Substitutions in a nanobody against an actinomycete thioredoxin

The starting design was a 119-residue nanobody (VHH) for which no reliable placement could be found on its target, a thioredoxin from Actinomycetes. Nothing was tested at the bench: all structures and effects on binding are model predictions.

Target: MTMTLDNHDETVKDGIVLIDFWAEWCGPCKRFGPVFEKVSAANEDAVFAKVDTEDQQELAAKYGVTSIPTLVIYRDGIPVFGQPGALPESALTDVLGQVRELDMEQTRAQYEEQLKEAGRA

Starting nanobody: QVQLVESGGGLVQAGGSLRLSCAASGYTSILFGMGWYRQAPGKERELVAGIFLVTGIKYYADSVKGRFTISRDNAKNTVYLQMNSLKPEDTAVYYCAAKDPEKLLYVYWGQGTQVTVSS

Predicted structure:
């Protein structure tokens, strides 16, 4: 699906959501796109979304995107993976498998604790 | 804010091992991820291995799978890269990187540590 500033929050709040940040001028993005689509076809229980960083500059800025392609994965509204650079199919599939095995009660507790510690500075 | 200090680089013969360390300091722990990138002369910086600290999810480039292992010390904001069976092609400056807790894709970079693998 195409992700925009307007639909981002609703999309990421539930389930597993993968976000590919890309642009038309980006050669490596064009090579990663087919990998992303192929993995999407094998994982219909997850949302595969794309952000065109030329079109969605404010959304890209909120994430602090400094290079593309970049992949972010959410599960149940929590960012559980973020990685600049293209992943080969095997790595993307492996990461997605790890996301599915997360203990989300523990993960949410750890995430909230780390946000609190980051705010103490 | 976040300060990253790499150590463990150096010169080693092909087939040898090195262990890189990256300690994060400044004010608080790094929340989301730390990883290792490398850049050889005349080449683009490439991801080597990463770990997402909240979840323990790990990633390896295909070129280093089975030879390199990333790990973390949960009591310290430190990640390690164990590099075994080193090849001359692994020669590069290795950079530690960490992700900003608020801007998930903003990356802080260390100064780099040279790894040289002689044949």
């Amino acid at each position: 699906m195409t992700m925009t500033l307007d639909n981002h929050d609703e999309t990421v709040k539930d389930g597993i959501v993968l976000i590919d940040f890309w642009a038309e001028w980006c050669g490596p993005c064009k090579r990663f796109g087919p990998v992303f689509e192929k993995v999407s076809a094998a994982n219909e229980d997850a949302v595969f979304a794309k952000v065109d960083t030329e079109d969605q500059q404010e959304l890209a800025a909120k994430y602090g995107v400094t290079s593309i392609p970049t992949l972010v994965i959410y599960r149940d509204g929590i960012p559980v993976f973020g990685q600049p650079g293209a992943l080969p199919e095997s790595a993307l599939t492996d990461v997605l498998g790890q996301v599915r095995e997360l203990d989300m009660e523990q993960t949410r507790a750890q995430y909230e604790e780390q946000l609190k510690e980051a705010g103490r500075a | 804010q976040v300060q990253l200090v790499e150590s463990g680089g150096g010169l080693v013969q092909a087939g040898g091992s090195l262990r890189l360390s990256c300690a994060a300091s400044g004010y608080t722990s790094i929340l989301f991820g730390m990883g290792w990138y490398r850049q050889a002369p005349g080449k683009e910086r490439e991801l080597v291995a990463g770990i997402f600290l909240v979840t323990g999810i790990k990633y390896y480039a295909d070129s280093v799978k089975g030879r390199f292992t990333i790990s973390r010390d949960n009591a310290k904001n430190t990640v390690y890269l164990q590099m075994n069976s080193l090849k001359p092609e692994d020669t590069a400056v290795y950079y530690c990187a960490a992700k900003d807790p608020e801007k998930l894709l903003y990356v802080y970079w260390g100064q780099g540590t040279q790894v040289t693998v002689s044949s």

Residues are numbered sequentially along each chain, not by an antibody scheme. Each candidate was built on, and compared with, the best design up to that point, called the working design.

1. With P101L, predicted binding improved greatly. The nanobody now had a defined pose, with its CDR3 residue Leu101 against Gln114 and Leu115 in a target helix. Leucine offers more nonpolar reach and a freer backbone than proline, and either may have helped. This became the working design.

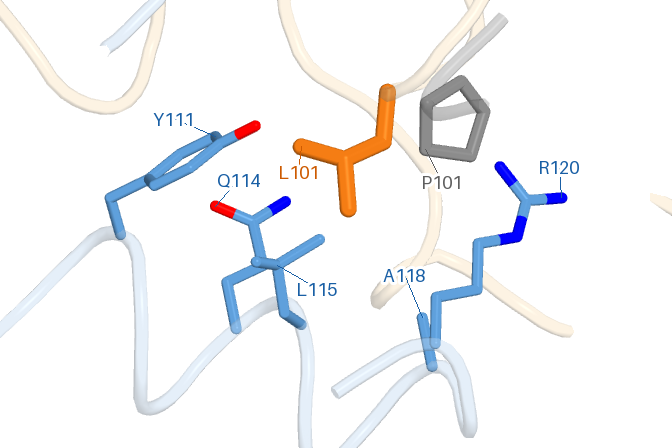
P101L beside target Tyr111, Gln114 and Leu115, with the old side chain gray, the new one orange and target residues blue. These views use one predicted model apiece and draw its polar contacts as dashes; the text counts only contacts that most of the models share.

2. Predicted affinity after L31I+V107Q was improved. In CDR1, Ile31 kept the backbone hydrogen bond that leucine had made to target Gln114. In CDR3, neither Val107 nor Gln107 had a steady partner on the target. The contacts did not explain the gain, and neither substitution could be credited alone. Both were carried forward.

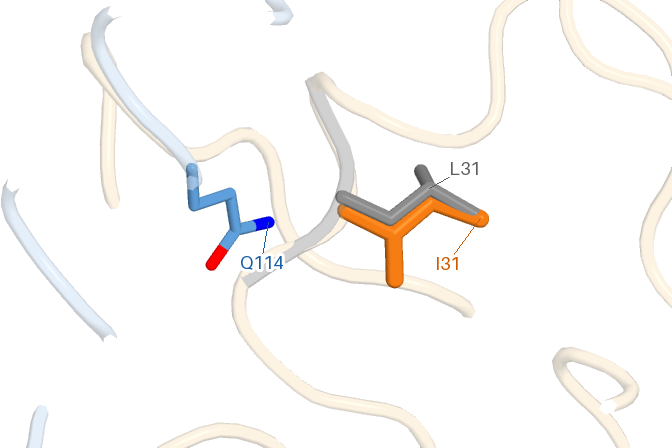
L31I beside target Gln114.

3. The I31L+L101E candidate's computed affinity was lower than the working design's. Leu101 had nestled among target Tyr111, Gln114 and Leu115, whereas Glu101 only grazed Leu115, Ala118 and Arg120. The hydrogen bonds from nanobody residues 31 and 29 to Gln114 disappeared, as did Tyr27's hold on target Ala118. A charge probably suited this largely nonpolar patch poorly, although the reversion at 31 may have contributed. Both were dropped.

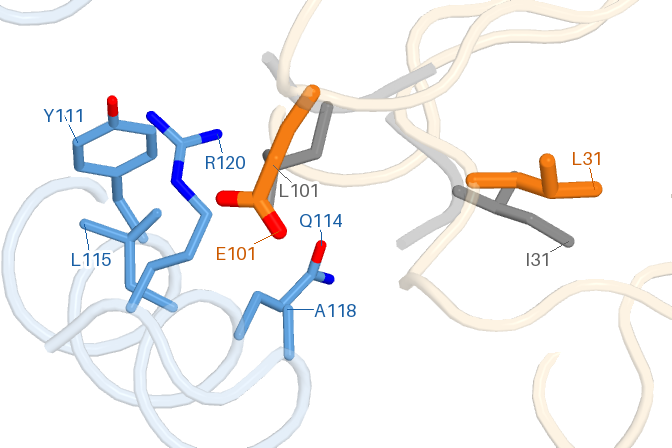
I31L+L101E with target Tyr111, Gln114, Leu115, Ala118 and Arg120.

4. With K103R, affinity was expected to decrease. In CDR3, Lys103 had brushed target Tyr63, and arginine extended this light contact to Lys62 and Gly64. Meanwhile, CDR1 lost the links from Tyr27 to target Ala118 and from Ser29 to target Gln114. The cost may have lain in that distant shift, since the positive charge was unchanged. Lysine stayed.

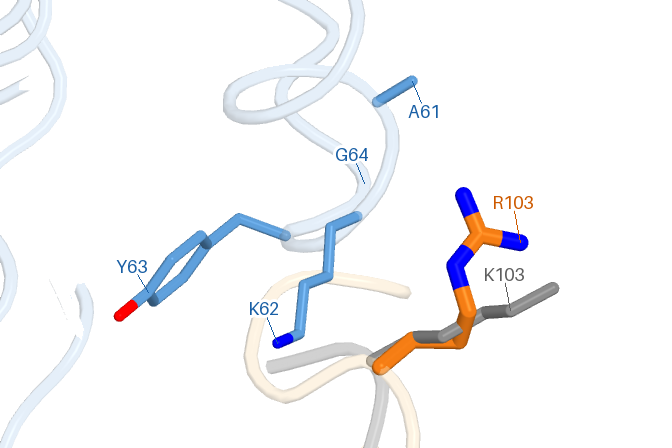
K103R near target Lys62, Tyr63 and Gly64.

5. Modelled binding worsened under K103R+L105F. Arg103, like lysine, only skimmed target Tyr63. Phe105 kept leucine's contacts with target Val65, Thr70 and Pro84 and added Gly64, but nanobody Lys99 lost its hydrogen bond to target Gln83, and Ser29 left Ala118. Because K103R had been unfavorable alone, the aromatic ring could not be singled out for blame. Neither was kept.

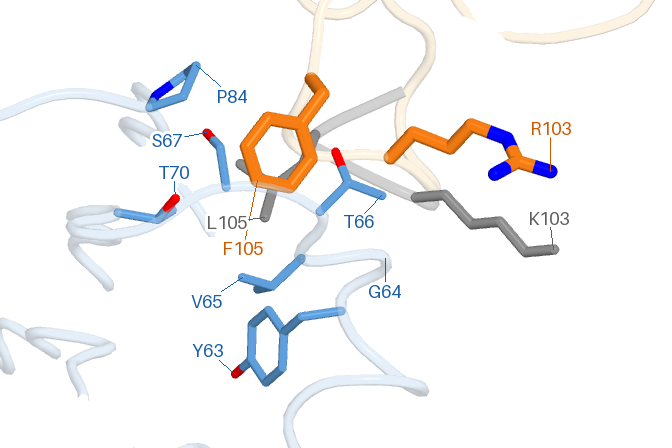
K103R+L105F with target Tyr63, Gly64, Val65, Thr70 and Pro84.

6. Predicted affinity after T55M+K99P was sharply reduced. In CDR2, Thr55 had rested against target Val80 and Leu102, while the longer methionine met Thr107 instead. In CDR3, Pro99 gave up lysine's hydrogen bond to target Gln83 and found no steady replacement. Poor fit at 55, a constrained backbone at 99 or the lost bond could each have been responsible. The pair was discarded.

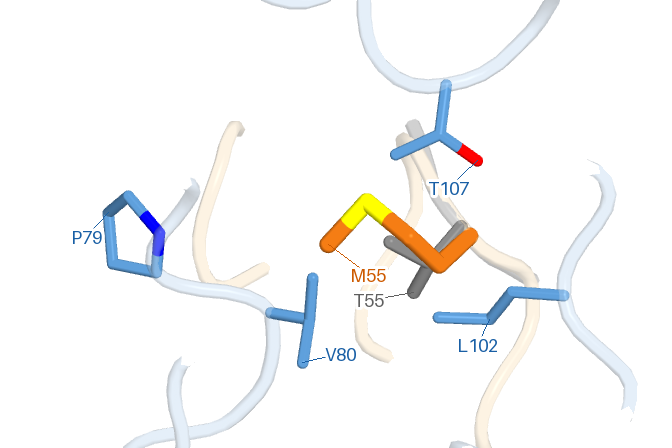
T55M among target Val80, Leu102 and Thr107.

7. The F52I candidate's computed affinity was higher than the working design's. Phe52 in CDR2 had covered target Phe81 and Gly82 on a strand, and isoleucine touched only Phe81. Nanobody Lys99 now reached Gly82, and framework Asp62 gained contact with target Pro88 and a hydrogen bond to Ser90. The smaller hydrophobic side chain may have let its surroundings settle closer. F52I joined the working design.

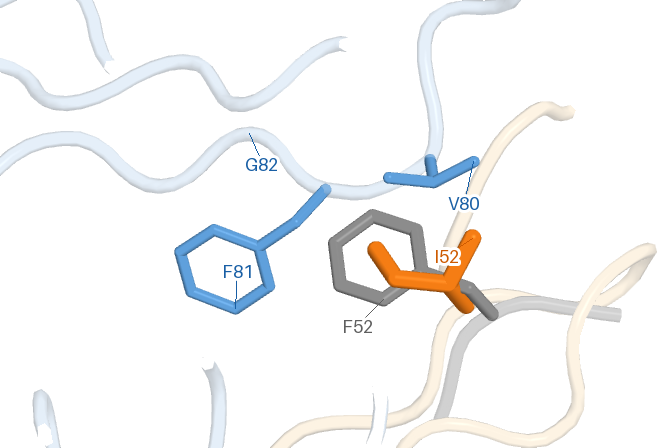
F52I against target Val80, Phe81 and Gly82.

8. With K103R, now on the Ile52 background, affinity was expected to stay about the same. Lys103 by this point lay against target Tyr63 and Gly64, and arginine did likewise. Either long, basic side chain apparently served in this arrangement, so the earlier penalty seemed to depend on context. Lysine was retained.

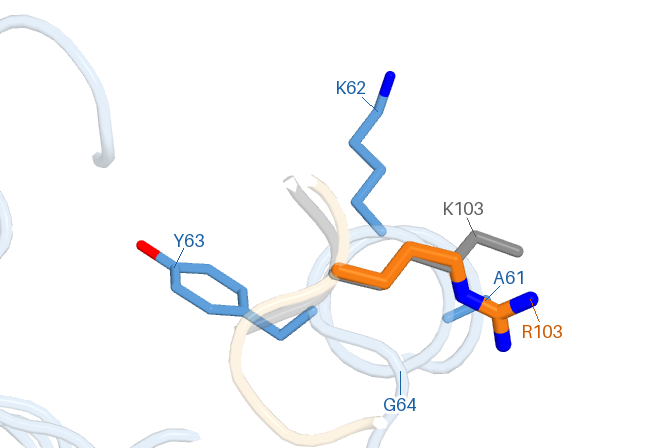
K103R alongside target Tyr63 and Gly64.

9. For L105M, predicted binding held roughly steady. Leu105 had touched target Phe21, Tyr63, Val65, Thr70, Val72, Gly82 and Gln83. Methionine kept only Thr70 and Gly82, and the backbone bonds from residues 104 and 105 to Tyr63 vanished. New contacts from nanobody Ile57 to target Val80 and Phe81 may have compensated, or leucine's broad footprint may have been worth less than it looked. Methionine was not adopted.

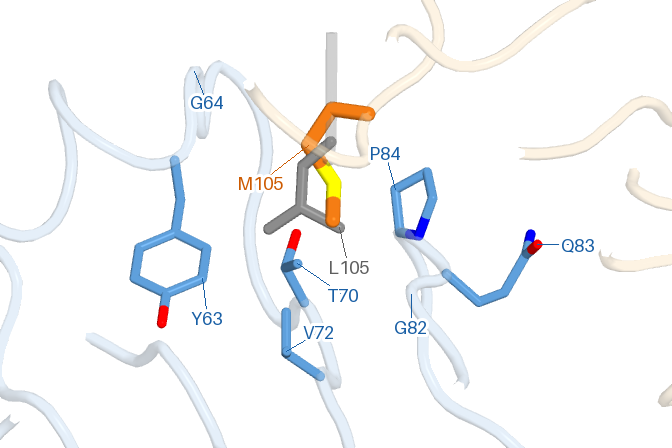
L105M near target Tyr63, Thr70, Val72 and Gly82.

10. Predicted affinity after F32D was greatly reduced. Phe32 in CDR1 had lain across target Pro79, Val80 and Phe81, whereas aspartate left that strand and only grazed Gln114. Nanobody Tyr27 and Ser29 also lost their hydrogen bonds to the helix. A short, charged side chain presumably could not replace a ring covering a nonpolar surface. Phenylalanine stayed.

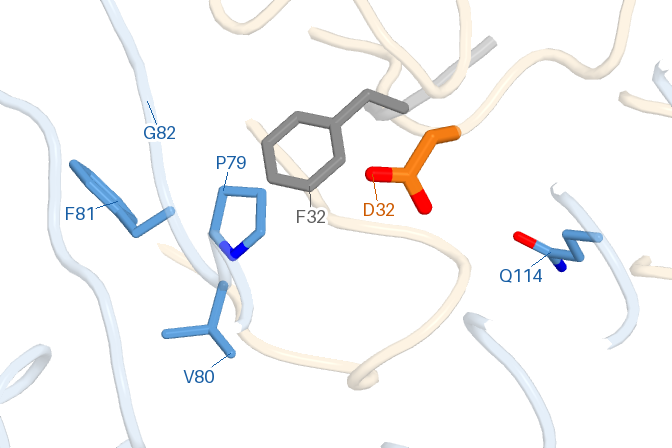
F32D with target Pro79, Val80, Phe81 and Gln114.

11. The K58T candidate's computed affinity was about the same as the working design's. This CDR2 position bonded to target Gln98 through its backbone both before and after, which probably explained why losing the long, charged side chain mattered little. The working design was unchanged.

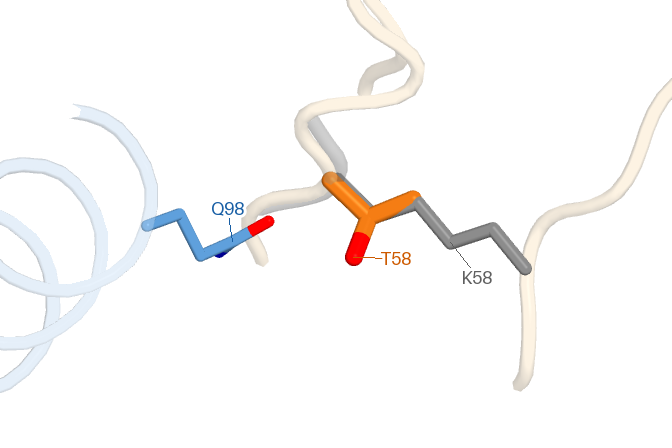
K58T beside target Gln98.

12. With K103G, affinity was expected to fall. Glycine lost lysine's contacts with target Tyr63 and Gly64, and neighboring Leu104 lost its backbone bond to Tyr63. A long side chain at 103 may have helped hold this stretch of CDR3 in place, a job that flexible glycine could not do. It was not kept.

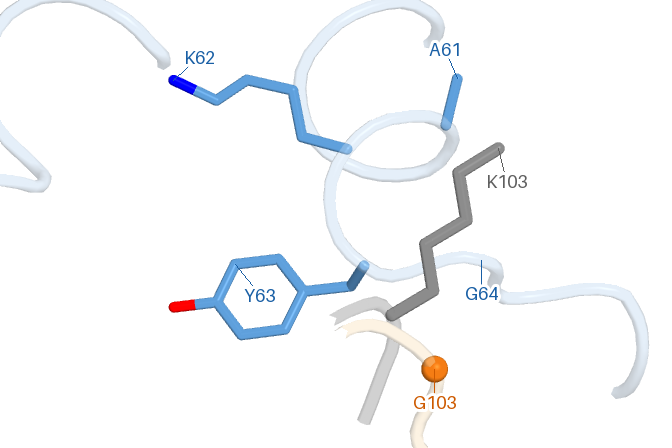
K103G near target Tyr63 and Gly64.

13. Modelled binding was essentially maintained with Y106M. Tyr106 in CDR3 had only brushed target Tyr63 and Gly64, and methionine did the same. The ring and its hydroxyl seemed to contribute little at this margin of the interface. Tyrosine remained.

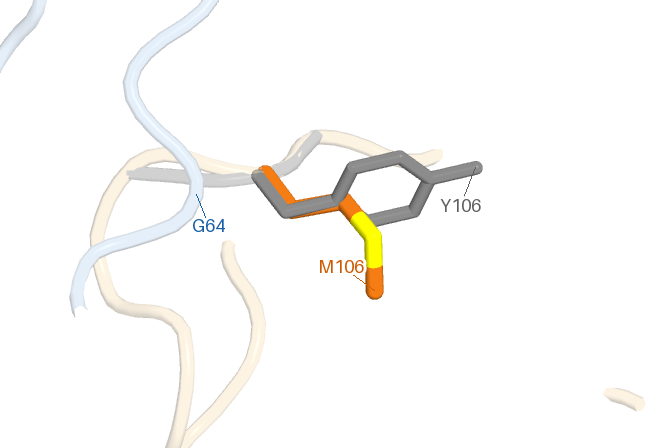
Y106M beside target Gly64.

14. Predicted affinity after Y106H was about unchanged. Histidine made the same glancing contact with target Tyr63 and Gly64. That a smaller, more polar ring did as well as tyrosine or methionine suggested a tolerant position. Tyrosine again stayed.

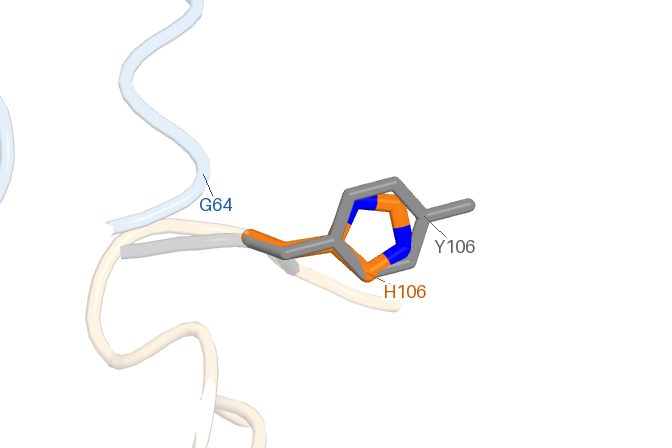
Y106H beside target Gly64.

15. The T55S candidate's computed affinity roughly matched the working design's. Serine kept threonine's contacts with target Val80 and Leu102 and added a hydrogen bond to the Val80 backbone. The bond brought no net gain, perhaps because it only offset the missing methyl group or replaced a bond to water. Threonine was retained.

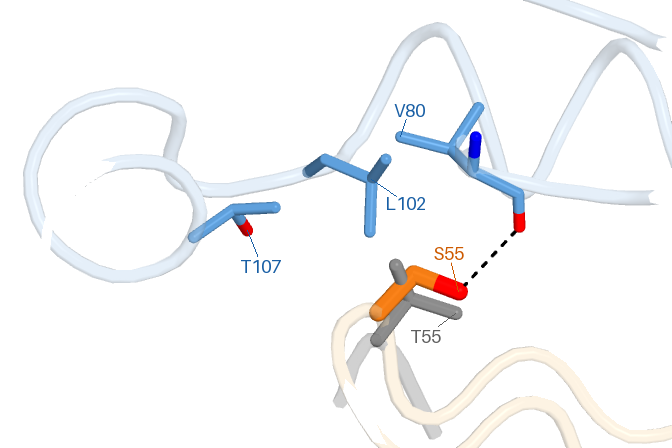
T55S with target Val80 and Leu102.

16. With L105G, affinity was expected to increase. All of leucine's side-chain contacts disappeared, but the backbone hydrogen bond to target Tyr63 survived. On either side, nanobody Leu104 gained target Val72, and Tyr106 gained target Thr66. Removing bulk may have let the loop seat better while keeping the backbone pairing that methionine had lost. L105G entered the working design.

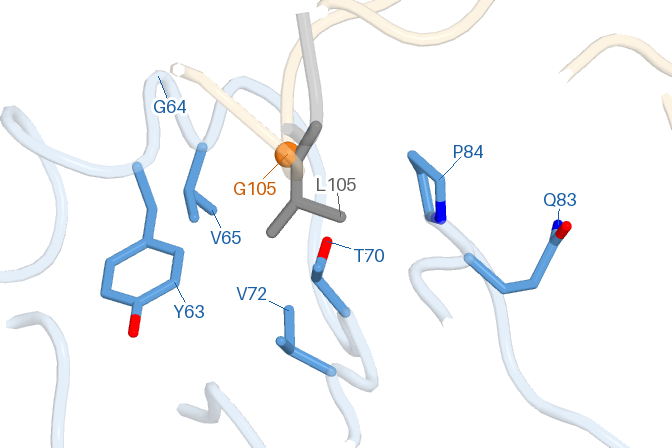
L105G with target Tyr63, Val65, Thr70 and Val72.

17. Predicted binding worsened markedly with I52A. Alanine lost isoleucine's contact with target Phe81 and only grazed Val80, while nanobody Lys99 came away from target Gln83. Taken with F52I, this suggested an optimum size, with phenylalanine too bulky and alanine too short to fill the space. Isoleucine stayed.

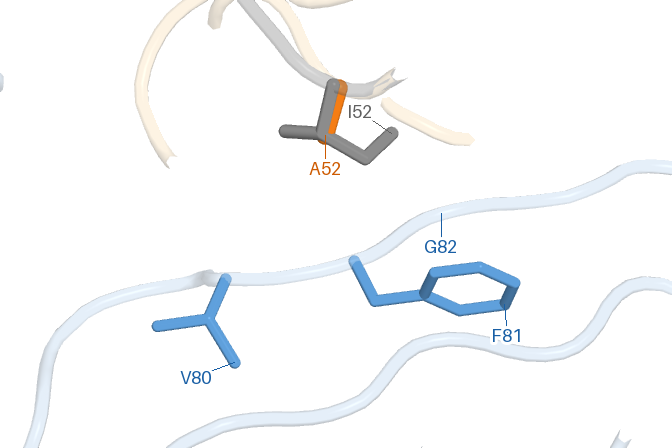
I52A near target Val80 and Phe81.

18. Predicted affinity after L101N was steeply reduced. Asparagine surrendered leucine's contacts with target Tyr111 and Gln114 and scarcely reached Leu115. As in the glutamate candidate, nanobody Tyr27 and Ser29 lost their hydrogen bonds to the helix. Here a lone, uncharged substitution was enough, pointing to leucine's nonpolar bulk as what the site needed. Leucine was retained.

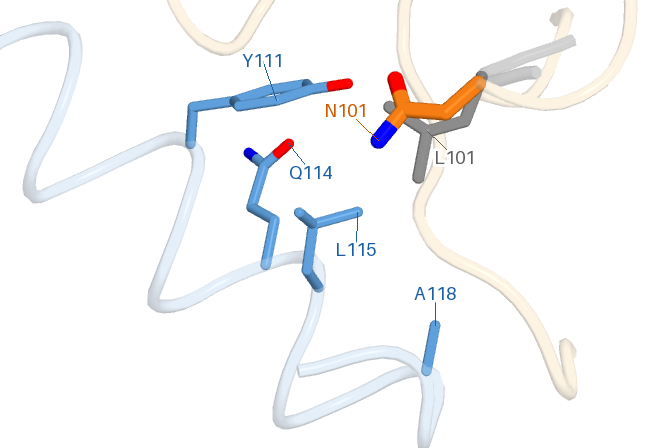
L101N beside target Tyr111, Gln114 and Leu115.

19. The K103T candidate's computed affinity was far lower than the working design's. Threonine kept target Gly64 but lost Tyr63. Framework Tyr37 and Leu47 also lost their contacts with target Gln83, and Phe32 left Val80. A short, branched side chain may have both failed to reach Tyr63 and distorted the loop, with effects across the interface. Lysine stayed.

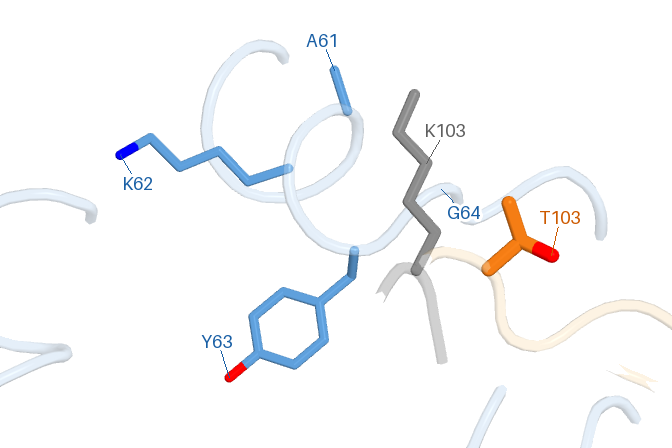
K103T alongside target Tyr63 and Gly64.

The best design overall was candidate 16, carrying L31I+F52I+P101L+L105G+V107Q. It was predicted to bind far better than the start, with a confidently modelled interface.

Final nanobody: QVQLVESGGGLVQAGGSLRLSCAASGYTSIIFGMGWYRQAPGKERELVAGIILVTGIKYYADSVKGRFTISRDNAKNTVYLQMNSLKPEDTAVYYCAAKDLEKLGYQYWGQGTQVTVSS

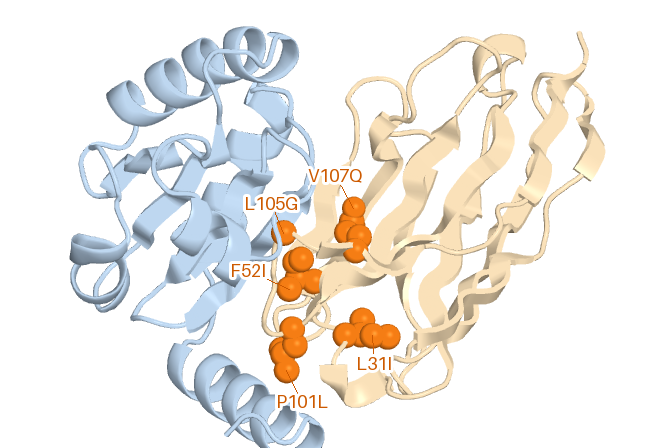
The final complex, with the target pale blue, the nanobody pale orange and side chains that differ from the start as orange spheres.

The predictions favored nonpolar side chains of the right size at the heart of this site. The target strand from Pro79 to Gly82 was best covered by the nanobody's aromatic Phe32 and mid-sized Ile52, while the helical patch of Tyr111, Gln114 and Leu115 suited Leu101. Near target Tyr63, the favored arrangement was a long side chain at 103, most consistently lysine, then Leu104 and Gly105, whose backbones both bonded to Tyr63.

Other contacts supported the final model without being tested individually. Nanobody Tyr27, Ser29 and Ile31 hydrogen-bonded to target Ala118 or Gln114, Tyr37 and Tyr59 to Gln83, and Asp62 to Ser90. Ile57 lay against target Val95, Val99 and Leu102, and Lys99 against Gly82 and Gln83. Nanobody positions 58 and 106 tolerated the changes tried, and 55 accepted either serine or threonine.

The predictions argued against polar or acidic replacements at 32 and 101, proline at 101, alanine or a return to phenylalanine at 52, short side chains at 103, and the T55M+K99P pair. They also gave no reason to pursue extra contacts for their own sake, since trimming a side chain helped at both 52 and 105, where neighboring residues then gained contacts of their own.